Editing an antibody against a GyrI-like protein

One lysine on the target meets the starting antibody in three ways, forming salt bridges with two aspartates and a hydrogen bond with the backbone between them. It lies on a strand of a GyrI-like domain-containing protein from Enterococcus cecorum. All structures and binding effects here are inferred by computation, not observed.

Target sequence: MIRLSSITAKLLTIDEGEVVQMLHVGPYDEEVHSLKVMEALLEDSGYENDFSASRDHHEIYLSDPRRCAPEKLKTILRHPVRPKG

Starting antibody variable domains: VH: QVQLVQSGAEVKKPGASVKVSCRASGYTFDNYDISWVRQAPGQGLEWMGWIMTVFDDPDYSQKLQGRVTMTTDTSTNTVYMELRTLQSDDTAVYYCARMPSFGITPSGYSGMDVWGQGTTVTVSS VL: DVVMTQSPLSLPVTLGQPASISCRSSQSVDPSDPYTSLNWFQQGPGQSPRRLIYKISNRASGVPDRFSGSGSGTDFTLKISRVEAEDVGVYYCMQQYFNISTFGGGTKVEIK

Backbone model:
């Protein structure tokens, strides 16, 4: 089920370390809205971005843009994080 | 040990619904997605859909869109598949199978690596 | 829509001899594309499927080295170098393409 009005970001631990990630549903050029949601979660969470040469912004595409309407595209946005302090 | 343990066999009448559970253990639940695959007697494997466990977000095969619902319960590491408006040609063994979520391993998609034992659903009048 | 075609549908084999199963996809598989994969599964009689080969040629953990996968473009092959009795069952190729999995029709391997 796709819930365009209830998109949320999540903190989790994966093999490469701690991340914040979010499912973005919609056109790629609207990703800035999802990025703002991810940033807001971090401000409340006790975590901060942890970008480095080996840990960076990732986009993971779940839909083929040539075969899927832009409003139905699904993309995982993922950023590395670390505890503040 | 990685395991997917499914609920037991079901006998249903046409028009009813069935809900099959798939309980995961032995791994980090949020790092893997779950696919559902069914197999009618004497037939091949038919993909039904997929659910991203971390987001509770499914995608269904076009054939079953509108009749199937997949959900997760992270408190019990369990995925559910519900198939509604059953007909006799829905008689099959239903499997859950896990897939590494994209980006957990560096090499991308690699198919279903662990399968449940299967759940036989029989639809008869 | 991806269509996967396997041949043969039935493959009687002699113990100790090689066997070869073909799979053709309507859509090319590029091994450098992380969003696409070509995989092989084995299902013994009365058993759940198990993964044999992922990403064209990689053996899954615990799979004997008599199994090998190869191919490129739209044409793929699973080979068993020397068939053993436990190799009987149905073999499926499968293409994952983004969030969609498509299975071939299966090839039944039997000892003759």
């Amino acid at each position: 089920m796709i819930r365009l009005s209830s998109i949320t970001a999540k903190l989790l631990t994966i093999d490469e370390g701690e991340v914040v990630q979010m499912l973005h549903v919609g056109p790629y050029d609207e990703e800035v809205h999802s990025l703002k949601v991810m940033e807001a979660l971090l401000e409340d969470s006790g975590y901060e971005n942890d970008f480095s040469a080996s840990r960076d912004h990732h986009e993971i595409y779940l839909s083929d843009p040539r075969r899927c309407a832009p409003e139905k595209l699904k993309t995982i946005l993922r950023h590395p994080v670390r505890p503040k302090g | 040990q990685v395991q997917l343990v499914q609920s037991g066999a079901e006998v249903k009448k046409p028009g009813a619904s069935v809900k099959v559970s798939c309980r995961a253990s032995g791994y980090t639940f949020d790092n893997y997605d779950i696919s559902w695959v069914r197999q009618a007697p004497g037939q091949g494997l038919e993909w039904m859909g997929w659910i991203m466990t971390v987001f509770d977000d499914p995608d269904y095969s076009q054939k079953l869109q509108g009749r199937v619902t997949m959900t997760t319960d992270t408190s019990t590491n369990t995925v559910y598949m519900e198939l509604r408006t059953l007909q006799s040609d829905d008689t099959a063994v239903y499997y859950c199978a896990r897939m590494p979520s994209f980006g957990i391993t560096p090499s991308g998609y690699s198919g279903m690596d662990v399968w449940g034992q299967g759940t036989t659903v029989t639809v008869s009048s | 829509d991806v269509v996967m075609t396997q041949s043969p549908l039935s493959l009687p084999v002699t113990l100790g001899q090689p066997a070869s199963i073909s799979c053709r996809s309507s859509q090319s598989v590029d091994p450098s594309d992380p969003y696409t994969s070509l995989n092989w599964f084995q299902q013994g009689p009365g058993q759940s499927p198990r993964r044999l080969i992922y990403k064209i040629s990689n053996r899954a953990s615990g799979v004997p080295d008599r199994f090998s996968g190869s191919g490129s473009g739209t044409d793929f092959t699973l080979k068993i170098s020397r068939v053993e009795a436990e190799d009987v069952g149905v073999y499926y190729c499968m293409q994952q393409y983004f969030n969609i999995s498509t299975f071939g029709g299966g090839t039944k391997v039997e000892i003759k």

Numbering runs sequentially along each chain. Antibody residues are labelled heavy or light, and all others, including that lysine, Lys74, belong to the target. Each mutant is built from and compared with the reference, the best design so far.

Q: Heavy Asp30 in CDR-H1 has no steady contact, heavy Asn31 grazes Thr13 and Ile14, and light Tyr35 in CDR-L1 lies against Ile60 and Tyr61. What do heavy D30E, heavy N31R and light Y35F do?

A: Predicted binding is about the same, so the reference stays. Heavy Arg31 gains a salt bridge to Asp15 and a hydrogen bond to Thr13, while light Phe35 loses a hydrogen bond to the Tyr61 backbone. These may cancel out.

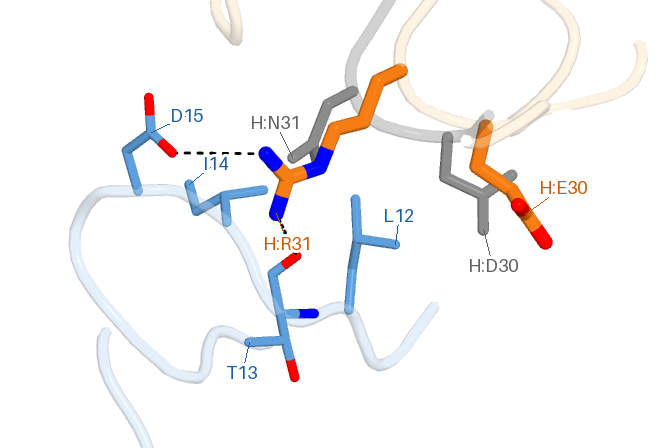
Heavy N31R and D30E near Leu12 through Asp15, with old side chains gray, new ones orange and target residues blue. Throughout, dashed lines are the polar contacts of just the one model drawn; the description keeps to bonds found in a majority of the models.

Q: The backbone of heavy Pro58 in CDR-H2 bonds to Lys74, and light Phe98 in CDR-L3 covers Tyr61 through Asp64. How do heavy P58G and light F98L fare?

A: They are predicted to be harmless, but are not kept. Glycine preserves the backbone bond, and leucine covers the same stretch except Tyr61.

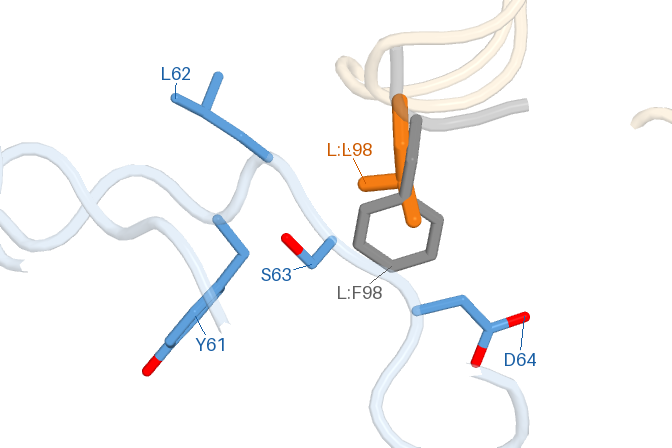
Light F98L beside Tyr61 through Asp64.

Q: Heavy Val54 bonds through its backbone to Lys10, while light Tyr35 and light Phe98 both touch Tyr61. What about heavy V54I, light Y35V and light F98Y?

A: The modelled interface improves, and this becomes the reference. Heavy Ile54 keeps the bond, light Val35 nearly loses contact, and light Tyr98 extends to Pro65. Wider coverage of that target loop may help, though no edit is isolated.

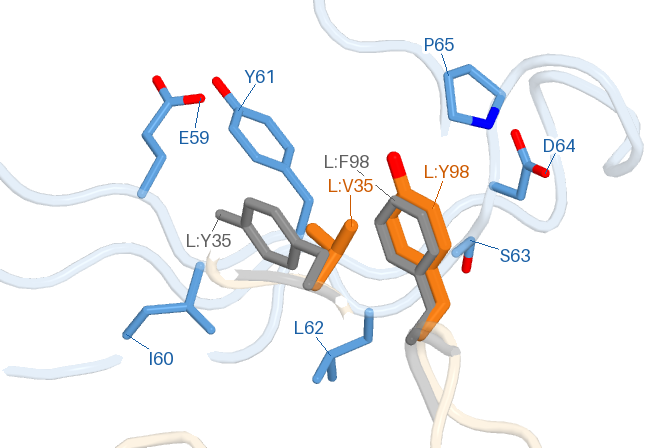
Light F98Y and Y35V with Glu59 through Pro65.

Q: Light Tyr98 now spans Tyr61 through Pro65, and light Asn99 pairs backbones with Leu62. What follows from light Y98V and N99M?

A: The pair is predicted to diminish binding. No reliable pose emerges, so the loss of the broad ring is only a possible cause.

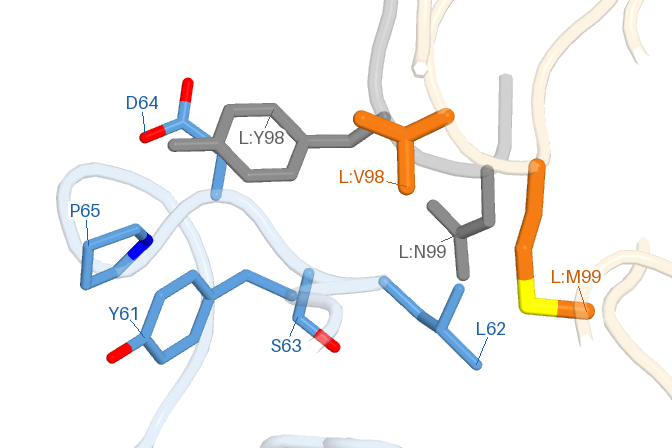
Light Y98V and N99M with Tyr61 through Pro65.

Q: Heavy Asp57 forms a salt bridge with Lys74, heavy Pro58 bonds to it, and heavy Ile104 in CDR-H3 touches Ile14. What happens with heavy D57Q, P58Y and I104Y?

A: The modelled interaction gets weaker. Heavy Tyr104 adds a hydrogen bond to Asp15, but neutral heavy Gln57 gives up the salt bridge, which may matter more.

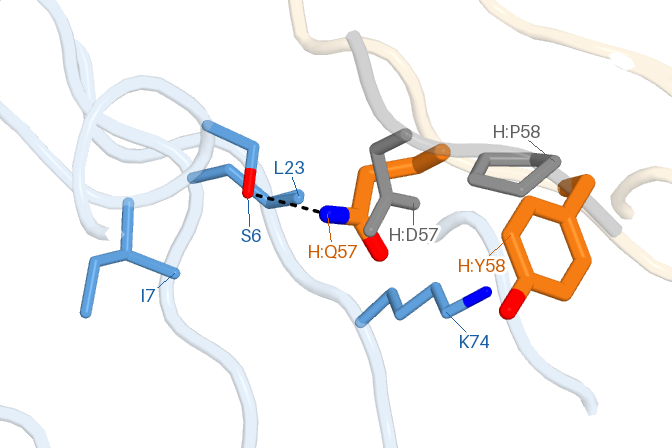
Heavy D57Q and P58Y near Leu23 and Lys74.

Q: Heavy Ile104 rests on Ile14, while heavy Pro106 has no lasting partner. How do heavy I104Y and P106D compare?

A: They are predicted to boost binding greatly, and both carry forward. Heavy Tyr104 pairs backbones with Asp15, heavy Thr105 also bonds to Asp15, and heavy Asp106 reaches Ile60. Replacing proline may let the loop settle closer, but the credit cannot be divided.

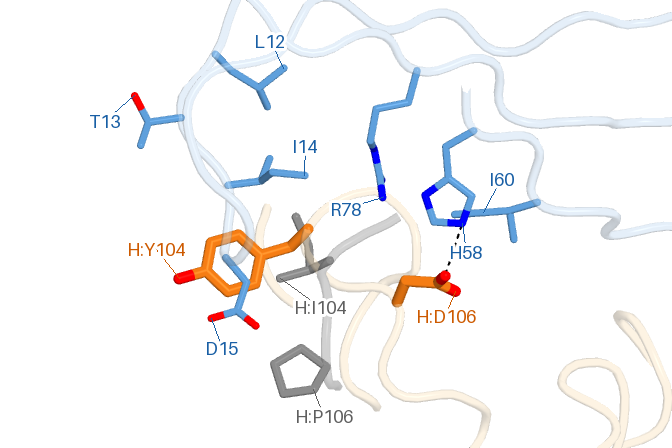
Heavy I104Y and P106D with Ile14, Asp15, His58 and Ile60.

Q: Heavy Phe102 touches Ile60 and bonds through its backbone to Arg78, while light Tyr97 meets Asp64 and Arg66. What comes of heavy F102K and light Y97N?

A: Together they are predicted to be helpful and enter the reference. Heavy Lys102 keeps the backbone bond and lies against Ile60 and Leu62, its long hydrocarbon stem plausibly replacing the ring. Light Asn97 hydrogen-bonds to Arg67.

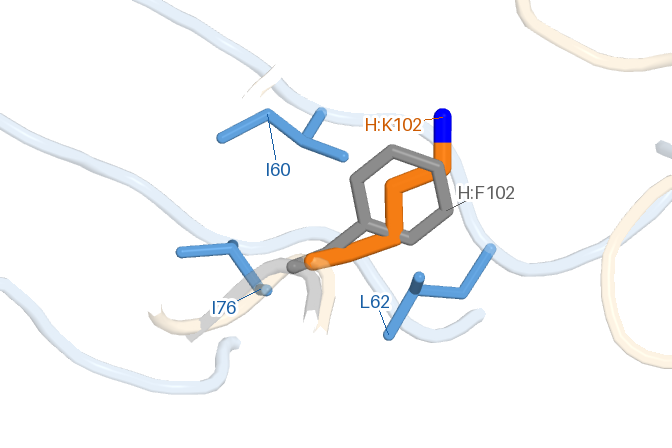
Heavy F102K beside Ile60, Leu62 and Ile76.

Q: In this reference, heavy Pro58 hydrogen-bonds to Lys74, heavy Asp106 to His58, and light Asn97 to Arg67. What do heavy P58V, heavy D106G and light N97H change?

A: The modelled interface deteriorates sharply. Light His97 finds Asp64 and Arg66, but heavy Gly106 only brushes His58, and both CDR-H3 bonds to Asp15 disappear. The replaced aspartate may have braced that loop.

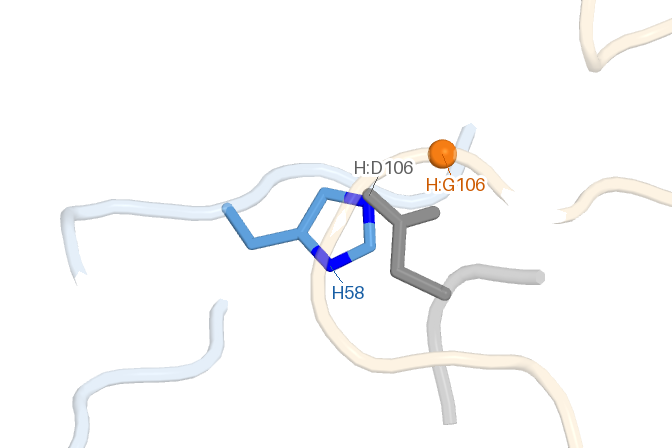
Heavy D106G near His58, with the old binder overlaid on the new pose.

Q: Heavy Pro58 holds Lys74 through its backbone, and heavy Tyr109 skims Leu62. What is the effect of heavy P58L and Y109R?

A: They are predicted to be very harmful. Heavy Arg109 bonds to the Tyr61 backbone, but the pose shifts and heavy Asp59 stops packing against Lys74. Either edit could be responsible.

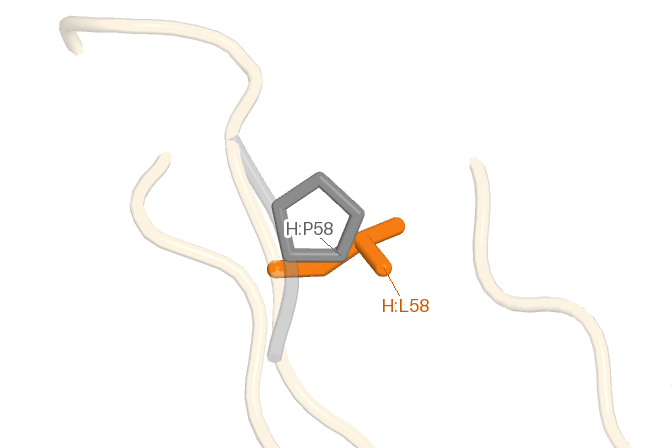
Heavy P58L, with no target residue near enough to draw.

Q: Heavy Asp59 pairs with Lys74, light Gln27 grazes Arg66 and Arg67, and light Tyr98 covers Tyr61 through Pro65. How about heavy D59E, light Q27W and light Y98I?

A: The modelled interaction gets much weaker. The salt bridge survives and tryptophan adds little, while light Ile98 misses Tyr61 and Pro65. Reduced coverage may contribute, although leucine was tolerated there earlier. Heavy Asp106 also loses His58.

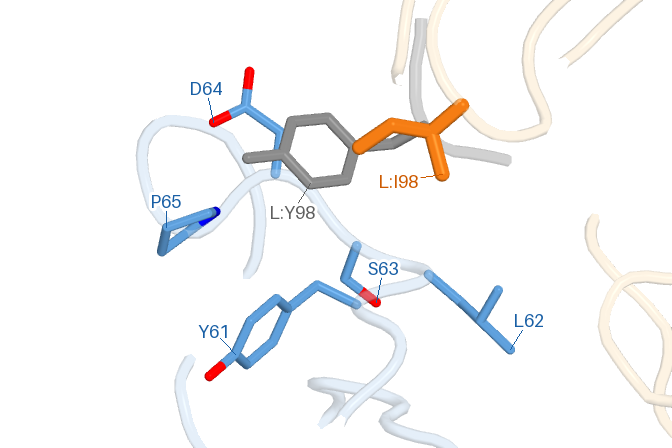
Light Y98I alongside Tyr61 through Pro65.

Q: Heavy Pro58, heavy Lys102 and light Asn99 make backbone bonds to Lys74, Arg78 and Leu62, respectively. Where do heavy P58A, heavy K102E and light N99F lead?

A: This mutant is predicted to diminish binding substantially. Heavy Glu102 gains a salt bridge to Arg78, but the antibody moves and backbone bonds to Arg78, Leu62, Gln21 and Asp15 vanish. One charge pair apparently cannot replace them.

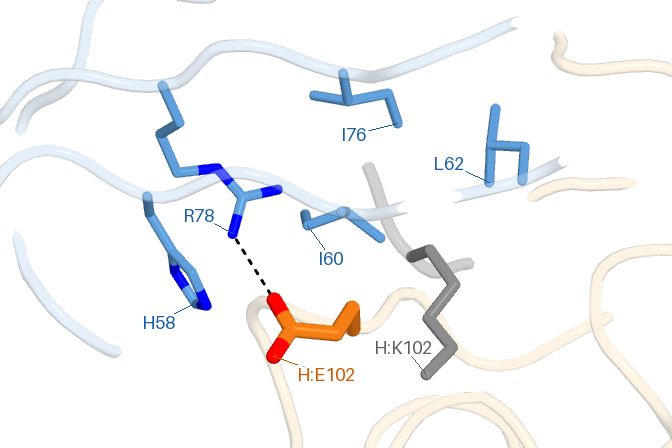
Heavy K102E among Ile60, Leu62 and Arg78.

Q: Heavy Asp57 meets Leu23 and Lys74, and heavy Lys102 lies on Ile60 and Leu62. What do heavy D57Q and K102Y bring?

A: The modelled interface deteriorates markedly. Tyrosine keeps the contacts of the residue it replaces, but glutamine again loses the Lys74 salt bridge, a likely cost. Heavy Asp106 also ends up near the like-charged Glu16.

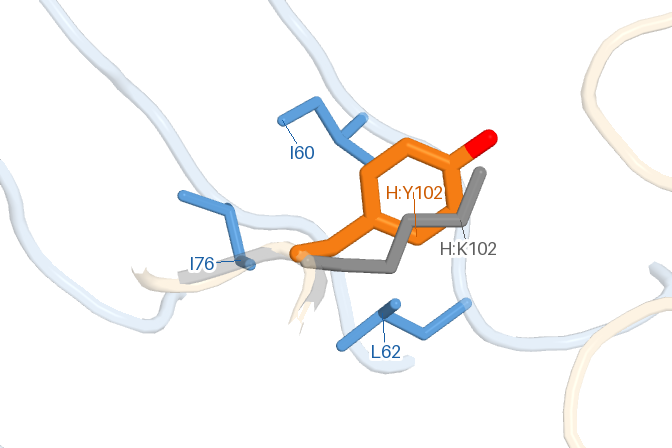
Heavy K102Y with Ile60, Leu62 and Ile76.

Q: Heavy Phe55 nestles among Lys10, Gln21, Met22, Leu23 and Ile76, while heavy Thr105 bonds to Asp15. How do heavy F55L and T105V perform?

A: The pair is predicted to be strongly harmful. In a shifted pose, heavy Leu55 moves toward Ile2 and Ile7, and heavy Val105, lacking a hydroxyl, leaves Asp15. Two anchors may be lost at once.

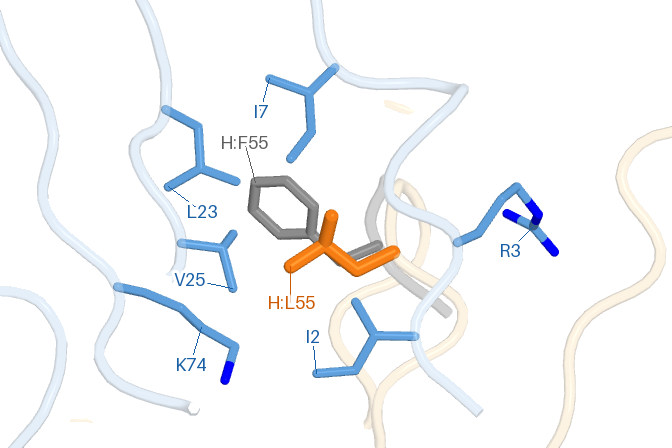
Heavy F55L near Ile2, Ile7, Leu23 and Val25, with the old binder overlaid on the new pose.

Q: Heavy Phe55 touches Gln21 and its neighbours, and the backbone of heavy Gly103 bonds to Gln21. What happens with heavy F55Y and G103D?

A: The modelled interaction becomes far weaker. The pose changes, heavy Tyr55 loses Gln21 and Ile76, and heavy Asp103 loses the backbone bond. Added bulk at either position may crowd this patch.

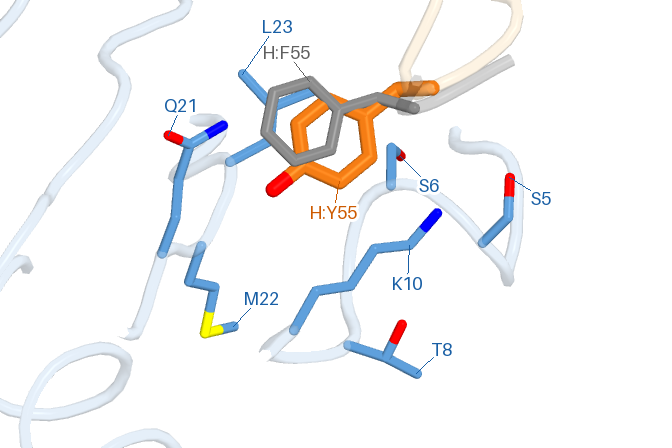
Heavy F55Y with Lys10, Gln21, Met22 and Leu23.

Q: Heavy Lys102 contacts Ile60, Leu62 and Arg78, next to heavy Gly103 on Gln21. What about heavy K102R and G103S?

A: These edits are predicted to diminish binding. Arginine loses Leu62, serine loses Gln21, and heavy Tyr104 leaves Ile14 and Asp15 as the pose shifts. Both glycine replacements accompany similar disruption, suggesting that the loop needs its small size or flexibility.

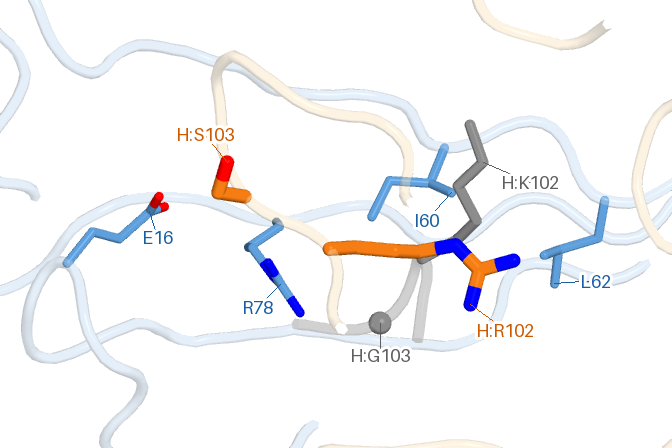
Heavy K102R and G103S near Glu16, Ile60, Leu62 and Arg78, with the old binder overlaid on the new pose.

Q: Heavy Tyr109 brushes Leu62, light Tyr98 covers the surrounding stretch, and light Asn99 bonds to the Leu62 backbone. What results from heavy Y109D, light Y98K and light N99H?

A: The combination is predicted to be very harmful. There is no dependable pose, so contacts cannot explain why.

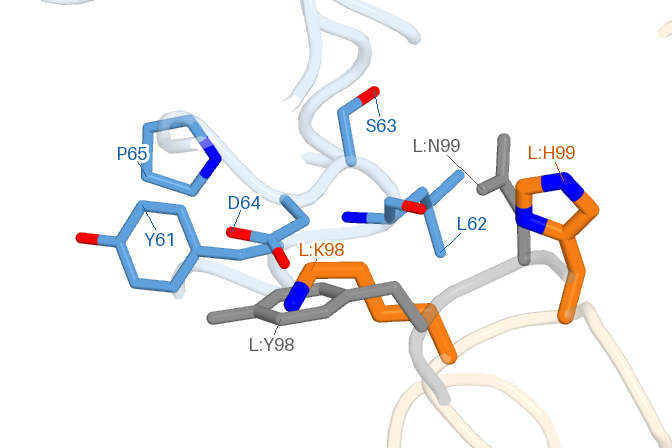
Light Y98K and N99H with Tyr61 through Pro65.

The best design is the seventh mutant, which carries heavy V54I, F102K, I104Y and P106D with light Y35V, Y97N and F98Y. Together these are predicted to boost binding greatly over the start, with a confidently modelled interface.

Final sequence: VH: QVQLVQSGAEVKKPGASVKVSCRASGYTFDNYDISWVRQAPGQGLEWMGWIMTIFDDPDYSQKLQGRVTMTTDTSTNTVYMELRTLQSDDTAVYYCARMPSKGYTDSGYSGMDVWGQGTTVTVSS VL: DVVMTQSPLSLPVTLGQPASISCRSSQSVDPSDPVTSLNWFQQGPGQSPRRLIYKISNRASGVPDRFSGSGSGTDFTLKISRVEAEDVGVYYCMQQNYNISTFGGGTKVEIK

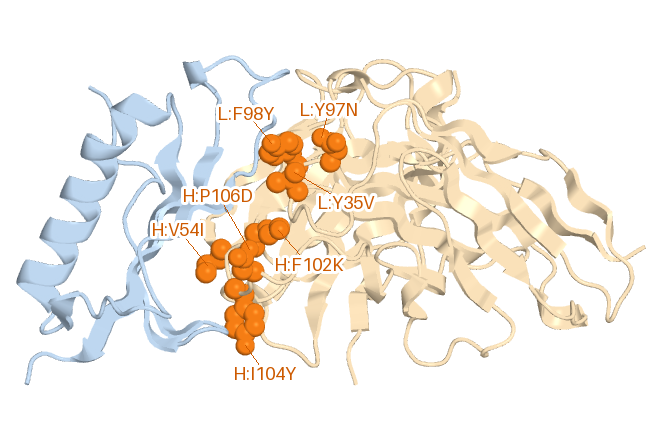
The final complex, with the target pale blue, the binder pale orange and side chains that differ from the start as orange spheres.

In CDR-H2, the predictions favor phenylalanine at heavy 55 against Gln21 through Leu23 and Ile76, and aspartates at heavy 57 and 59 around Lys74. In CDR-H3, they favor lysine at heavy 102 across Ile60 and Leu62, glycine at heavy 103, tyrosine and threonine at heavy 104 and 105 beside Asp15, and aspartate at heavy 106 for His58. In CDR-L3, they favor a broad tyrosine at light 98 between asparagines that reach Arg67 and the Leu62 backbone.

They disfavor neutralizing heavy Asp57, resizing heavy Phe55, enlarging heavy Gly103, replacing light Asn99, or trading backbone hydrogen bonds for a new charge pair. Because every mutant combines edits, each of these preferences remains an inference.